Nanobody replacements against a WYL domain-containing protein

The target is a WYL domain-containing protein, or possibly one domain of it: MADRKRNFALEQRLRFIDFLLDHYGRLNRGALVDYFGISVPQASIDIRTYQEHAGAEQMRYDLSERCYLAEKGFKRCWP

The starting nanobody is: QVQLVESGGGLVQAGGTLKLSCAASGSIEDMFLVAWYRQAPGKQRELVASITSIGTTNYADSVKGRFTISKDNAENTLYLRMNSLKPEDTAVYYCKATELEGFKLDSYWGQGTQVTVSS

The two are predicted to dock like this:
């Protein structure tokens, strides 16, 4: 019961990650923390979960930019 | 702890069809994400297809249009229907289920089932 609401809420946050990568080509945890009011650990979980669904090749963490960058050929999981 | 057992692999000619099954010992309805991965000899394991708890699917480009992921929550079973098989689809196919528990991702893997596509 509670899992369904939590899973639905998580999927909505993943849709936002999908949008940010498509629209801006990048995201960081701060964007999720600020927009959703979630903790940094939850933002990390959301990003990892997005990568599991979208495929690891869709994005990478860039140490010099200190954010996640969409890879070439990025495609939306939620068109 | 959830146990996953794959079945349905085997030898098939190019152009053929197989349907893989992944039986879960627990409820897959509670999993956020269930997925199929594959690993060919000498290659890294790669995502083939995934499906979220509300039914949103994603496919690797190499299988899009040929493979279909689905699940049956009542039977606690994940499926992969593979059409138009090619020799490059030859791999061990693994089922994965991912559960969110607080700030923790719990993942469960099956033992794998071999798919071999002859040319």
């Amino acid at each position: 019961m509670a899992d369904r609401k939590r899973n639905f809420a998580l999927e909505q946050r993943l849709r936002f990650i999908d949008f940010l990568l498509d629209h801006y080509g990048r995201l960081n945890r701060g964007a999720l923390v600020d927009y959703f009011g979630i903790s940094v650990p939850q933002a990390s979980i959301d990003i990892r979960t997005y990568q599991e669904h979208a495929g690891a090749e869709q994005m990478r963490y860039d140490l010099s930019e200190r954010c996640y960058l969409a890879e070439k050929g990025f495609k939306r999981c939620w068109p | 702890q959830v146990q996953l057992v794959e079945s349905g692999g085997g030898l098939v000619q190019a152009g053929g069809t197989l349907k893989l099954s992944c039986a879960a010992s627990g409820s897959i309805e509670d999993m956020f994400l269930v997925a199929w991965y594959r690993q060919a000899p000498g290659k890294q394991r790669e995502l083939v297809a995934s499906i979220t708890s509300i039914g949103t699917t994603n496919y690797a480009d190499s299988v899009k249009g040929r493979f279909t992921i689905s699940k049956d929550n009542a039977e606690n079973t994940l499926y992969l229907r593979m059409n138009s098989l090619k020799p490059e689809d030859t791999a061990v196919y693994y089922c994965k289920a991912t559960e969110l528990e607080g700030f923790k991702l719990d993942s469960y893997w099956g033992q794998g089932t071999q798919v071999t596509v002859s040319s």

Numbering runs sequentially along each chain, with no antibody scheme. All structures and effects here come from comparing computed models, not from measurement.

The nanobody sits mainly against the target's helices. Its CDR1 rests on the surface around target Leu10 and Thr49, its CDR2 hydrogen bonds to target Glu11 and His53, and its CDR3 reaches target Arg6, Ile45 and Glu52. Each mutant is compared with the parent sequence, meaning the best design so far, which stays in place unless a mutant improves on it.

Problem: Nanobody Ser50 hydrogen bonds to the side chain and backbone of target His53, and Thr98 to target Glu52. What does Ser50Tyr/Thr98Ile do?

Solution: Computed binding goes down sharply, and the model cannot place the mutant reliably. Added bulk or lost hydrogen bonds could be responsible, at either position.

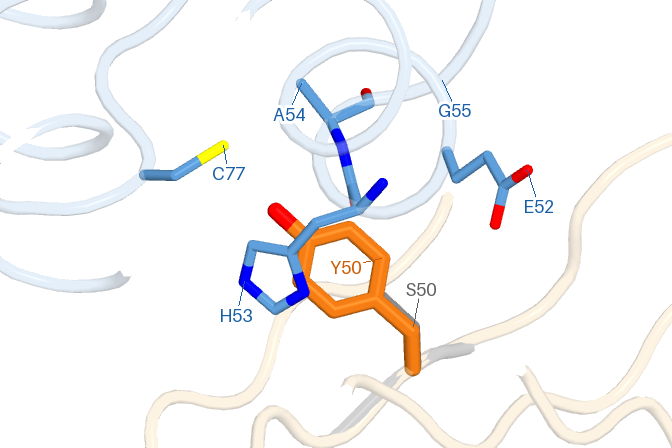
Ser50Tyr overlaid on the parent's pose near target Glu52 and His53, with the old side chain gray, the new one orange and target residues blue. Throughout, dashed lines are the polar contacts of just the one model drawn; a bond that most other predictions lack is treated as absent in the text.

Problem: Leu100 lies against target Arg6 and Leu10, with a backbone hydrogen bond to Arg6, while Phe103 rests on target Gln42 and Ile45. How does Leu100Val/Phe103Met fare?

Solution: Predicted affinity is much higher, and this becomes the parent sequence. Val100 keeps only Leu10, and Met103 meets target Pro41. Flexible methionine may fit this helix better than a rigid ring, though the pair's effects cannot be separated.

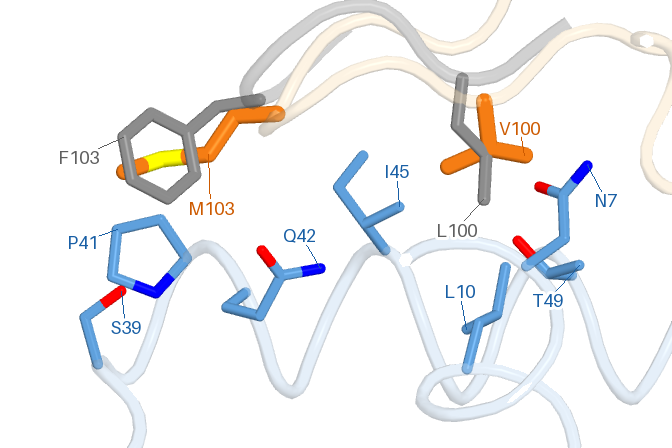
Leu100Val/Phe103Met beside target Leu10, Pro41, Gln42 and Ile45.

Problem: Ser50 nestles against target His53 and hydrogen bonds to it. What follows from Ser50Arg alone?

Solution: A large predicted loss, with no dependable pose. The site probably has room for a small hydroxyl but not a long, charged side chain.

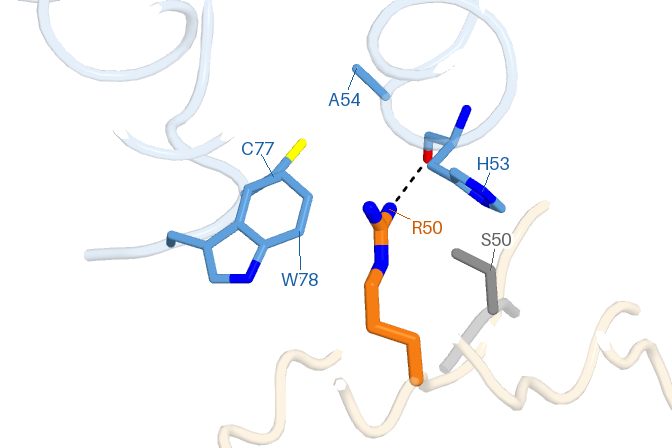
Ser50Arg near target His53, Ala54 and Cys77.

Problem: Lys96 forms a salt bridge with target Glu52. What is the effect of Lys96Ala?

Solution: Computed binding falls steeply, and the docking becomes uncertain. Alanine cannot balance the glutamate's charge, so the salt bridge looks important.

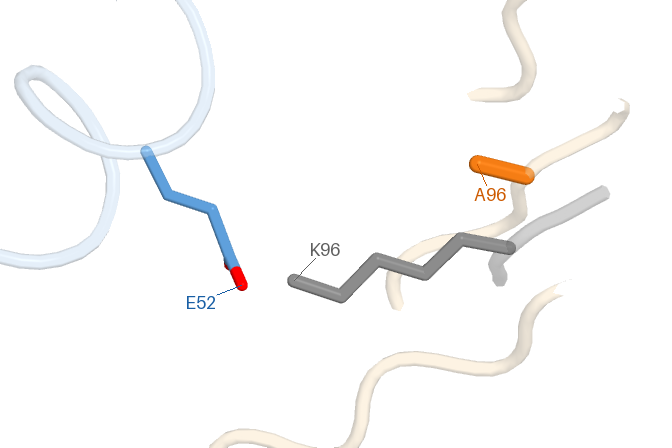
Lys96Ala beside target Glu52.

Problem: Leu33 presses on target Glu52 and His53, and Leu105 on target Ile45 and Thr49. What happens with Leu33Tyr/Leu105Phe?

Solution: Predicted affinity is far lower, and no convincing complex emerges. A ring may crowd the helix, but this mutant does not show at which position.

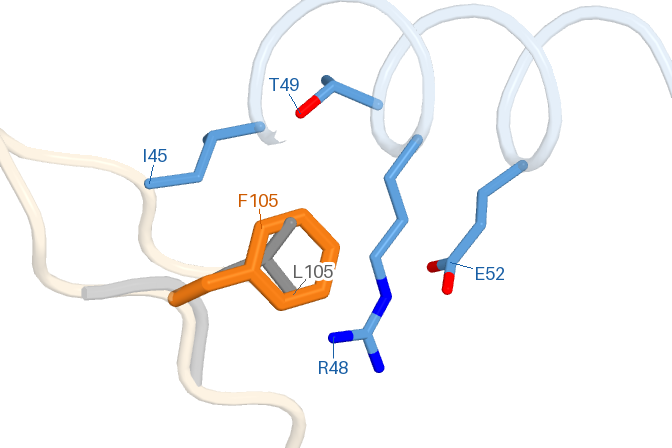
Leu105Phe near target Ile45, Arg48 and Thr49.

Problem: Ser50 and Thr98 offer hydroxyls to target His53 and Glu52, respectively. How does Ser50His/Thr98Val compare?

Solution: The predicted loss is large, and the pose is unresolved. Histidine is polar but perhaps too big, while valine keeps threonine's shape without its hydroxyl; either could matter.

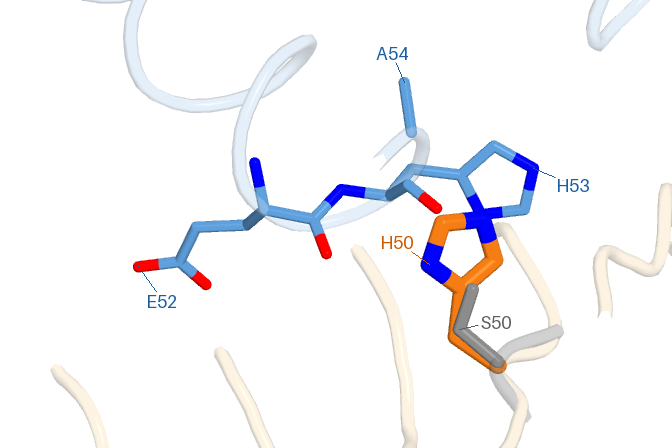
Ser50His overlaid on the parent's pose near target Glu52 and His53.

Problem: Asn58 touches target His53 and Cys77 and hydrogen bonds to the His53 backbone, whereas Gly102 only grazes target Arg6, Gln42 and Ile45. What does Asn58Ile/Gly102Leu bring?

Solution: Computed binding goes down. Ile58 keeps the packing without the hydrogen bond, Leu102 gains a backbone hydrogen bond to Gln42, and Thr98 settles against target Glu52. Losing the amide or glycine's flexibility may outweigh these additions.

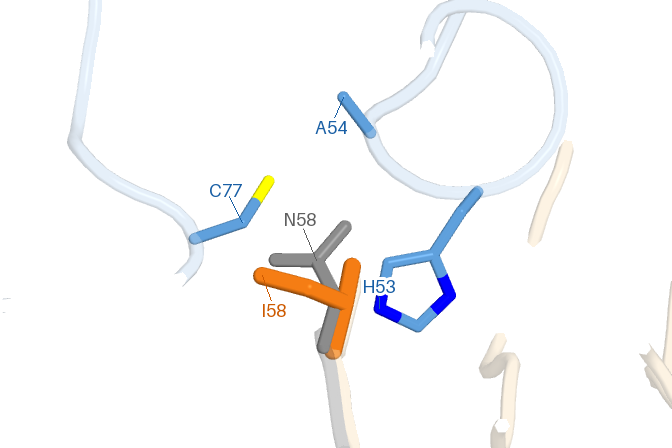
Asn58Ile beside target His53 and Cys77.

Problem: Leu105 leans on target Ile45 and Thr49. Where does Leu105Asn lead?

Solution: Predicted affinity is essentially unchanged, so the parent sequence stays. Asn105 hydrogen bonds to Thr49, and Thr98 closes on target Glu52, plausibly offsetting the lost hydrophobic contact.

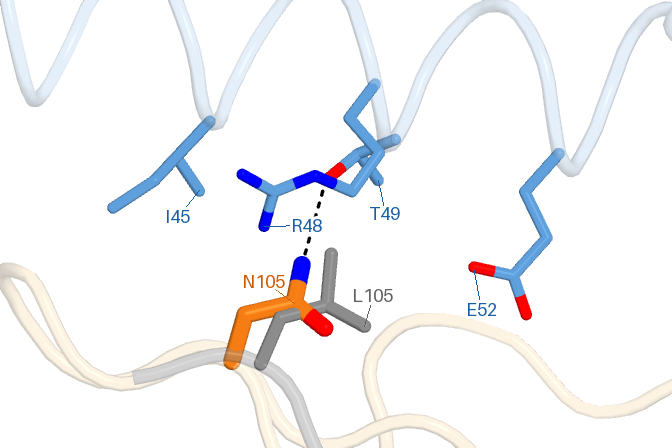
Leu105Asn near target Ile45 and Thr49.

Problem: Ser50 hydrogen bonds to target His53, while Thr56 hydrogen bonds to target Glu11 and touches target Trp78. What comes of Ser50Leu/Thr56Lys?

Solution: Computed binding drops a long way, with no trustworthy placement. Lysine might be expected to pair with Glu11, but both replacements put longer side chains where short hydroxyl-bearing ones seem to fit.

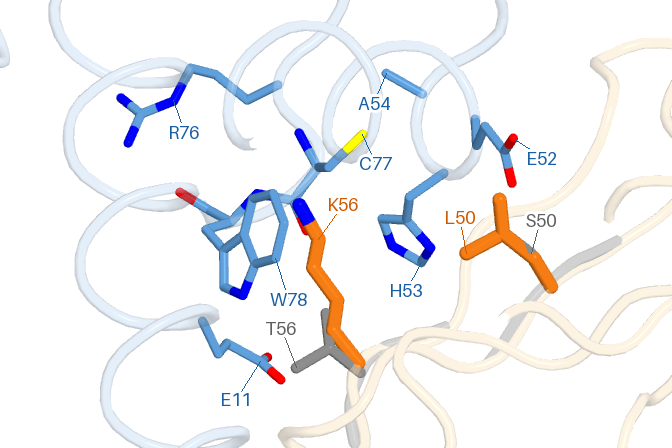
Ser50Leu/Thr56Lys overlaid on the parent's pose near target Glu11, His53 and Trp78.

Problem: Leu33 covers target Glu52 and His53, and Thr56 contacts target Glu11 and Trp78. How does Leu33Asn/Thr56Asn do?

Solution: This is a heavy predicted loss, without a clear pose. Asparagine may replace neither leucine's nonpolar surface nor threonine's hydrogen bond geometry.

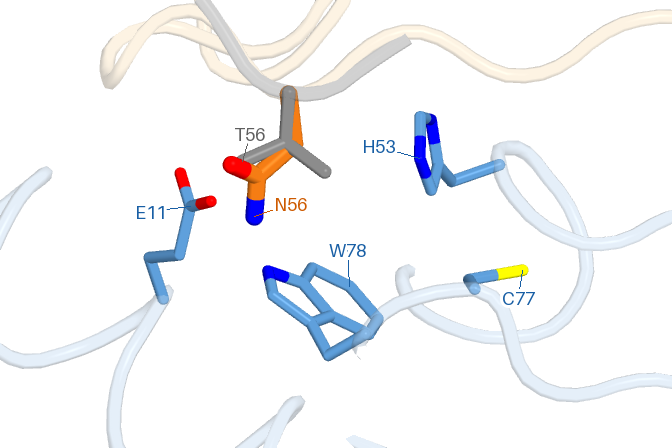
Thr56Asn overlaid on the parent's pose near target Glu11 and Trp78.

Problem: Leu33 lies against target His53 and the acidic Glu52. What does Leu33Lys do on its own?

Solution: Predicted affinity is much lower, and the model finds no settled arrangement. Despite the nearby negative charge, this spot appears to need compact nonpolar packing.

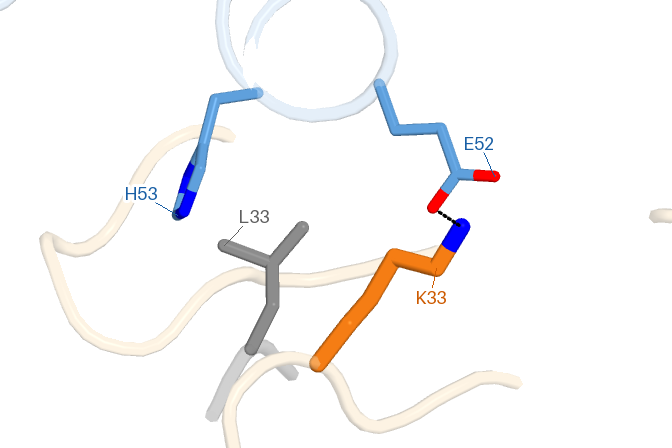
Leu33Lys beside target Glu52 and His53.

Problem: Phe32 spreads across target Asn7, Leu10, Glu11, Leu14 and Thr49. What is the result of Phe32Val?

Solution: Computed binding goes up, and the mutant becomes the parent sequence. Val32 touches only Leu10, but nanobody Leu33, Ile54 and Val100 now reach target Thr49, Asn7 and Ile45, respectively. Val100 leaves Leu10, and nanobody Glu29 loses its salt bridge with target Arg4. Removing the ring may let the surrounding loops seat better.

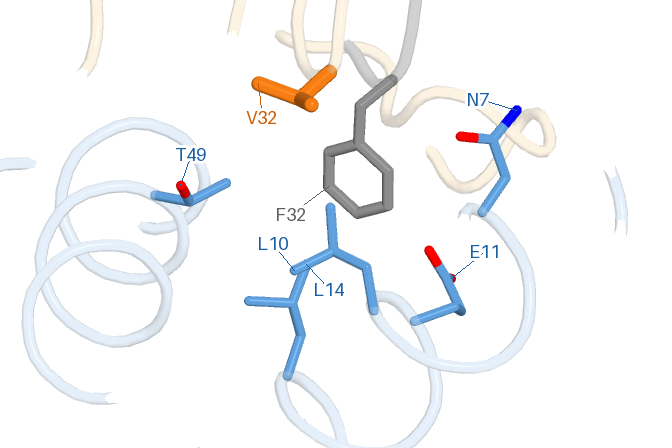
Phe32Val near target Asn7, Leu10, Glu11, Leu14 and Thr49.

Problem: Leu33 now meets target Thr49, Glu52 and His53, and nanobody Ser53 touches target Asn7. What about Leu33Phe/Ser53His?

Solution: A steep predicted loss follows, leaving the pose in doubt. Either new ring could crowd the interface.

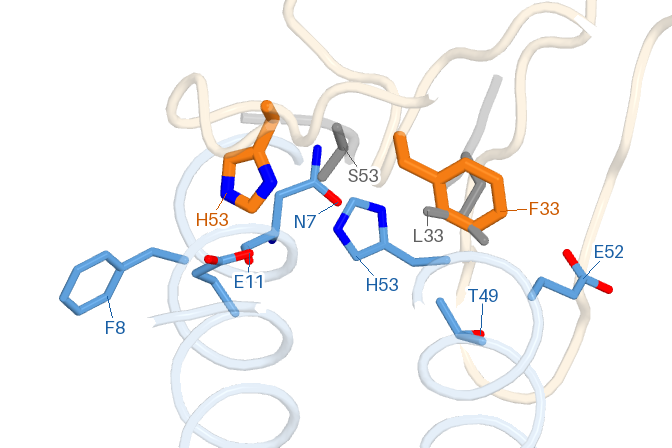
Leu33Phe/Ser53His near target Asn7, Thr49, Glu52 and His53.

Problem: Thr56 hydrogen bonds to target Glu11 and rests on target Trp78. How does Thr56Val compare?

Solution: Predicted affinity is lower. Val56 touches both residues but makes no hydrogen bond. Since the shape hardly changes, the hydroxyl is probably what counts.

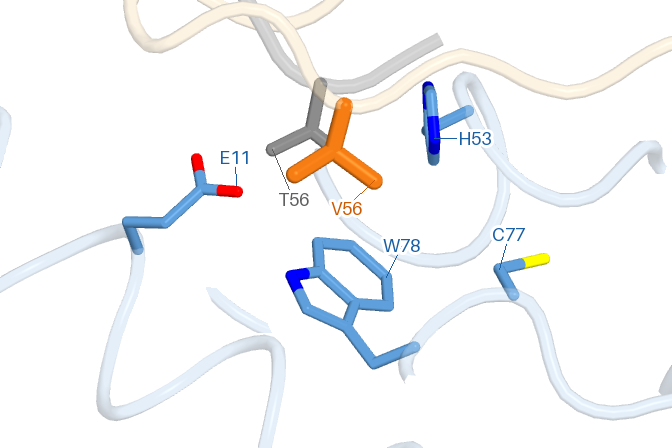
Thr56Val beside target Glu11 and Trp78.

Problem: Thr57 only brushes target His53, and Val100 sits on target Ile45. What does Thr57Ala/Val100Leu do?

Solution: It gives a predicted gain and becomes the parent sequence. Ala57 remains peripheral, while the restored Leu100 reaches target Arg6 as well as Ile45. That longer reach may help, although neither replacement is tested alone. It also hints that Met103 drove the earlier gain.

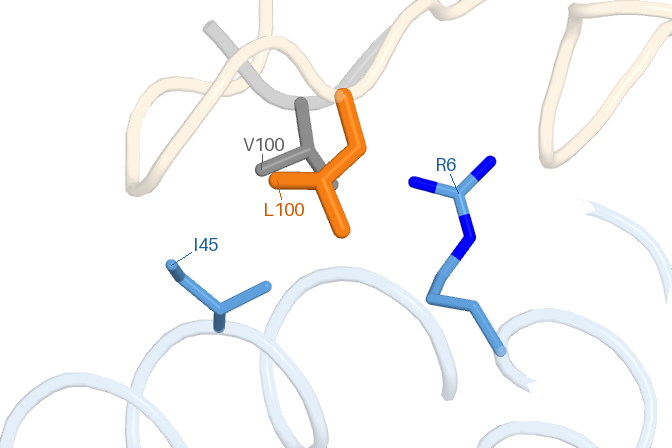
Val100Leu between target Arg6 and Ile45.

Problem: Leu33 contacts target Thr49, Glu52 and His53, and Leu105 now lies on target Ile45 and Arg48. What follows from Leu33Ile/Leu105Tyr?

Solution: Computed binding holds about level, so the parent sequence is kept. Ile33 preserves leucine's contacts, Tyr105 lies on Arg48 and Thr49 and hydrogen bonds to Glu52, and nanobody Glu29 touches target Ala2. Position 105 seems able to hold a ring, which points to Tyr33 in the earlier Leu33Tyr/Leu105Phe loss.

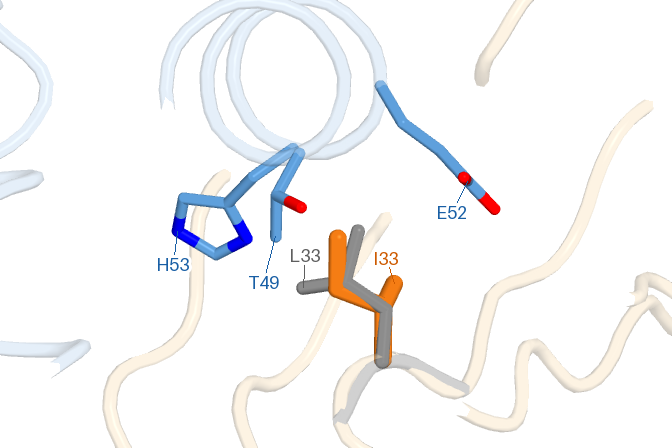
Leu33Ile near target Thr49, Glu52 and His53.

Problem: Leu33 sits against target Thr49, Glu52 and His53, while Asn58 touches target Cys77 and hydrogen bonds to the His53 backbone. How does Leu33Val/Asn58Asp fare?

Solution: Predicted affinity is far lower, with no reliable pose. Valine may be too short, or aspartate may fail because its side chain cannot donate a hydrogen bond.

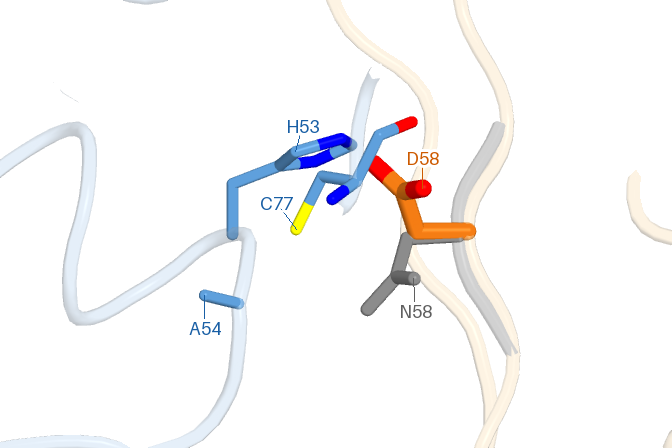
Asn58Asp overlaid on the parent's pose near target His53 and Cys77.

The best design carries Phe32Val/Thr57Ala/Phe103Met, with Leu100 back as it began. Its predicted affinity is far higher than the starting nanobody's, and its interface is modelled with confidence: QVQLVESGGGLVQAGGTLKLSCAASGSIEDMVLVAWYRQAPGKQRELVASITSIGTANYADSVKGRFTISKDNAENTLYLRMNSLKPEDTAVYYCKATELEGMKLDSYWGQGTQVTVSS

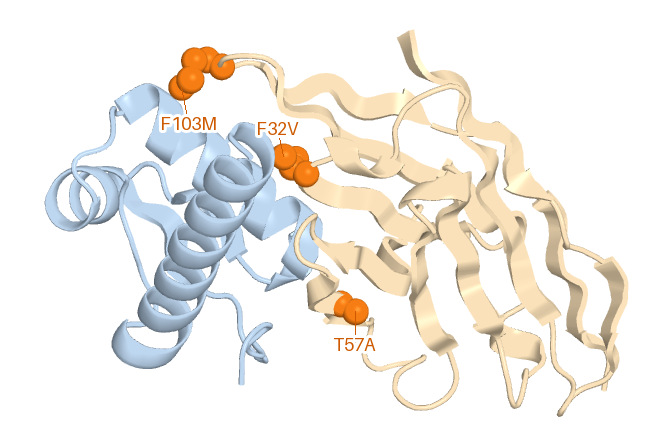
The final complex, with the target pale blue, the nanobody pale orange and side chains that differ from the start as orange spheres.

The predictions favor a close-fitting polar network around target Glu11, Glu52 and His53. On the nanobody, that means a small serine at 50 for His53, a threonine hydroxyl at 56 for Glu11, and a positive lysine at 96 for Glu52. Asn58 and Thr98 also look worth keeping, though they are only ever changed in pairs with other residues.

For packing, the predictions favor moderate, non-aromatic side chains: valine at 32 against target Leu10, leucine or isoleucine at 33 against target Thr49, Glu52 and His53, and probably leucine at 100 and methionine at 103 around target Ile45. Position 105 is more forgiving. They argue against enlarging position 50, putting a charge or probably a ring at 33, and removing the polar groups at 56 and 96.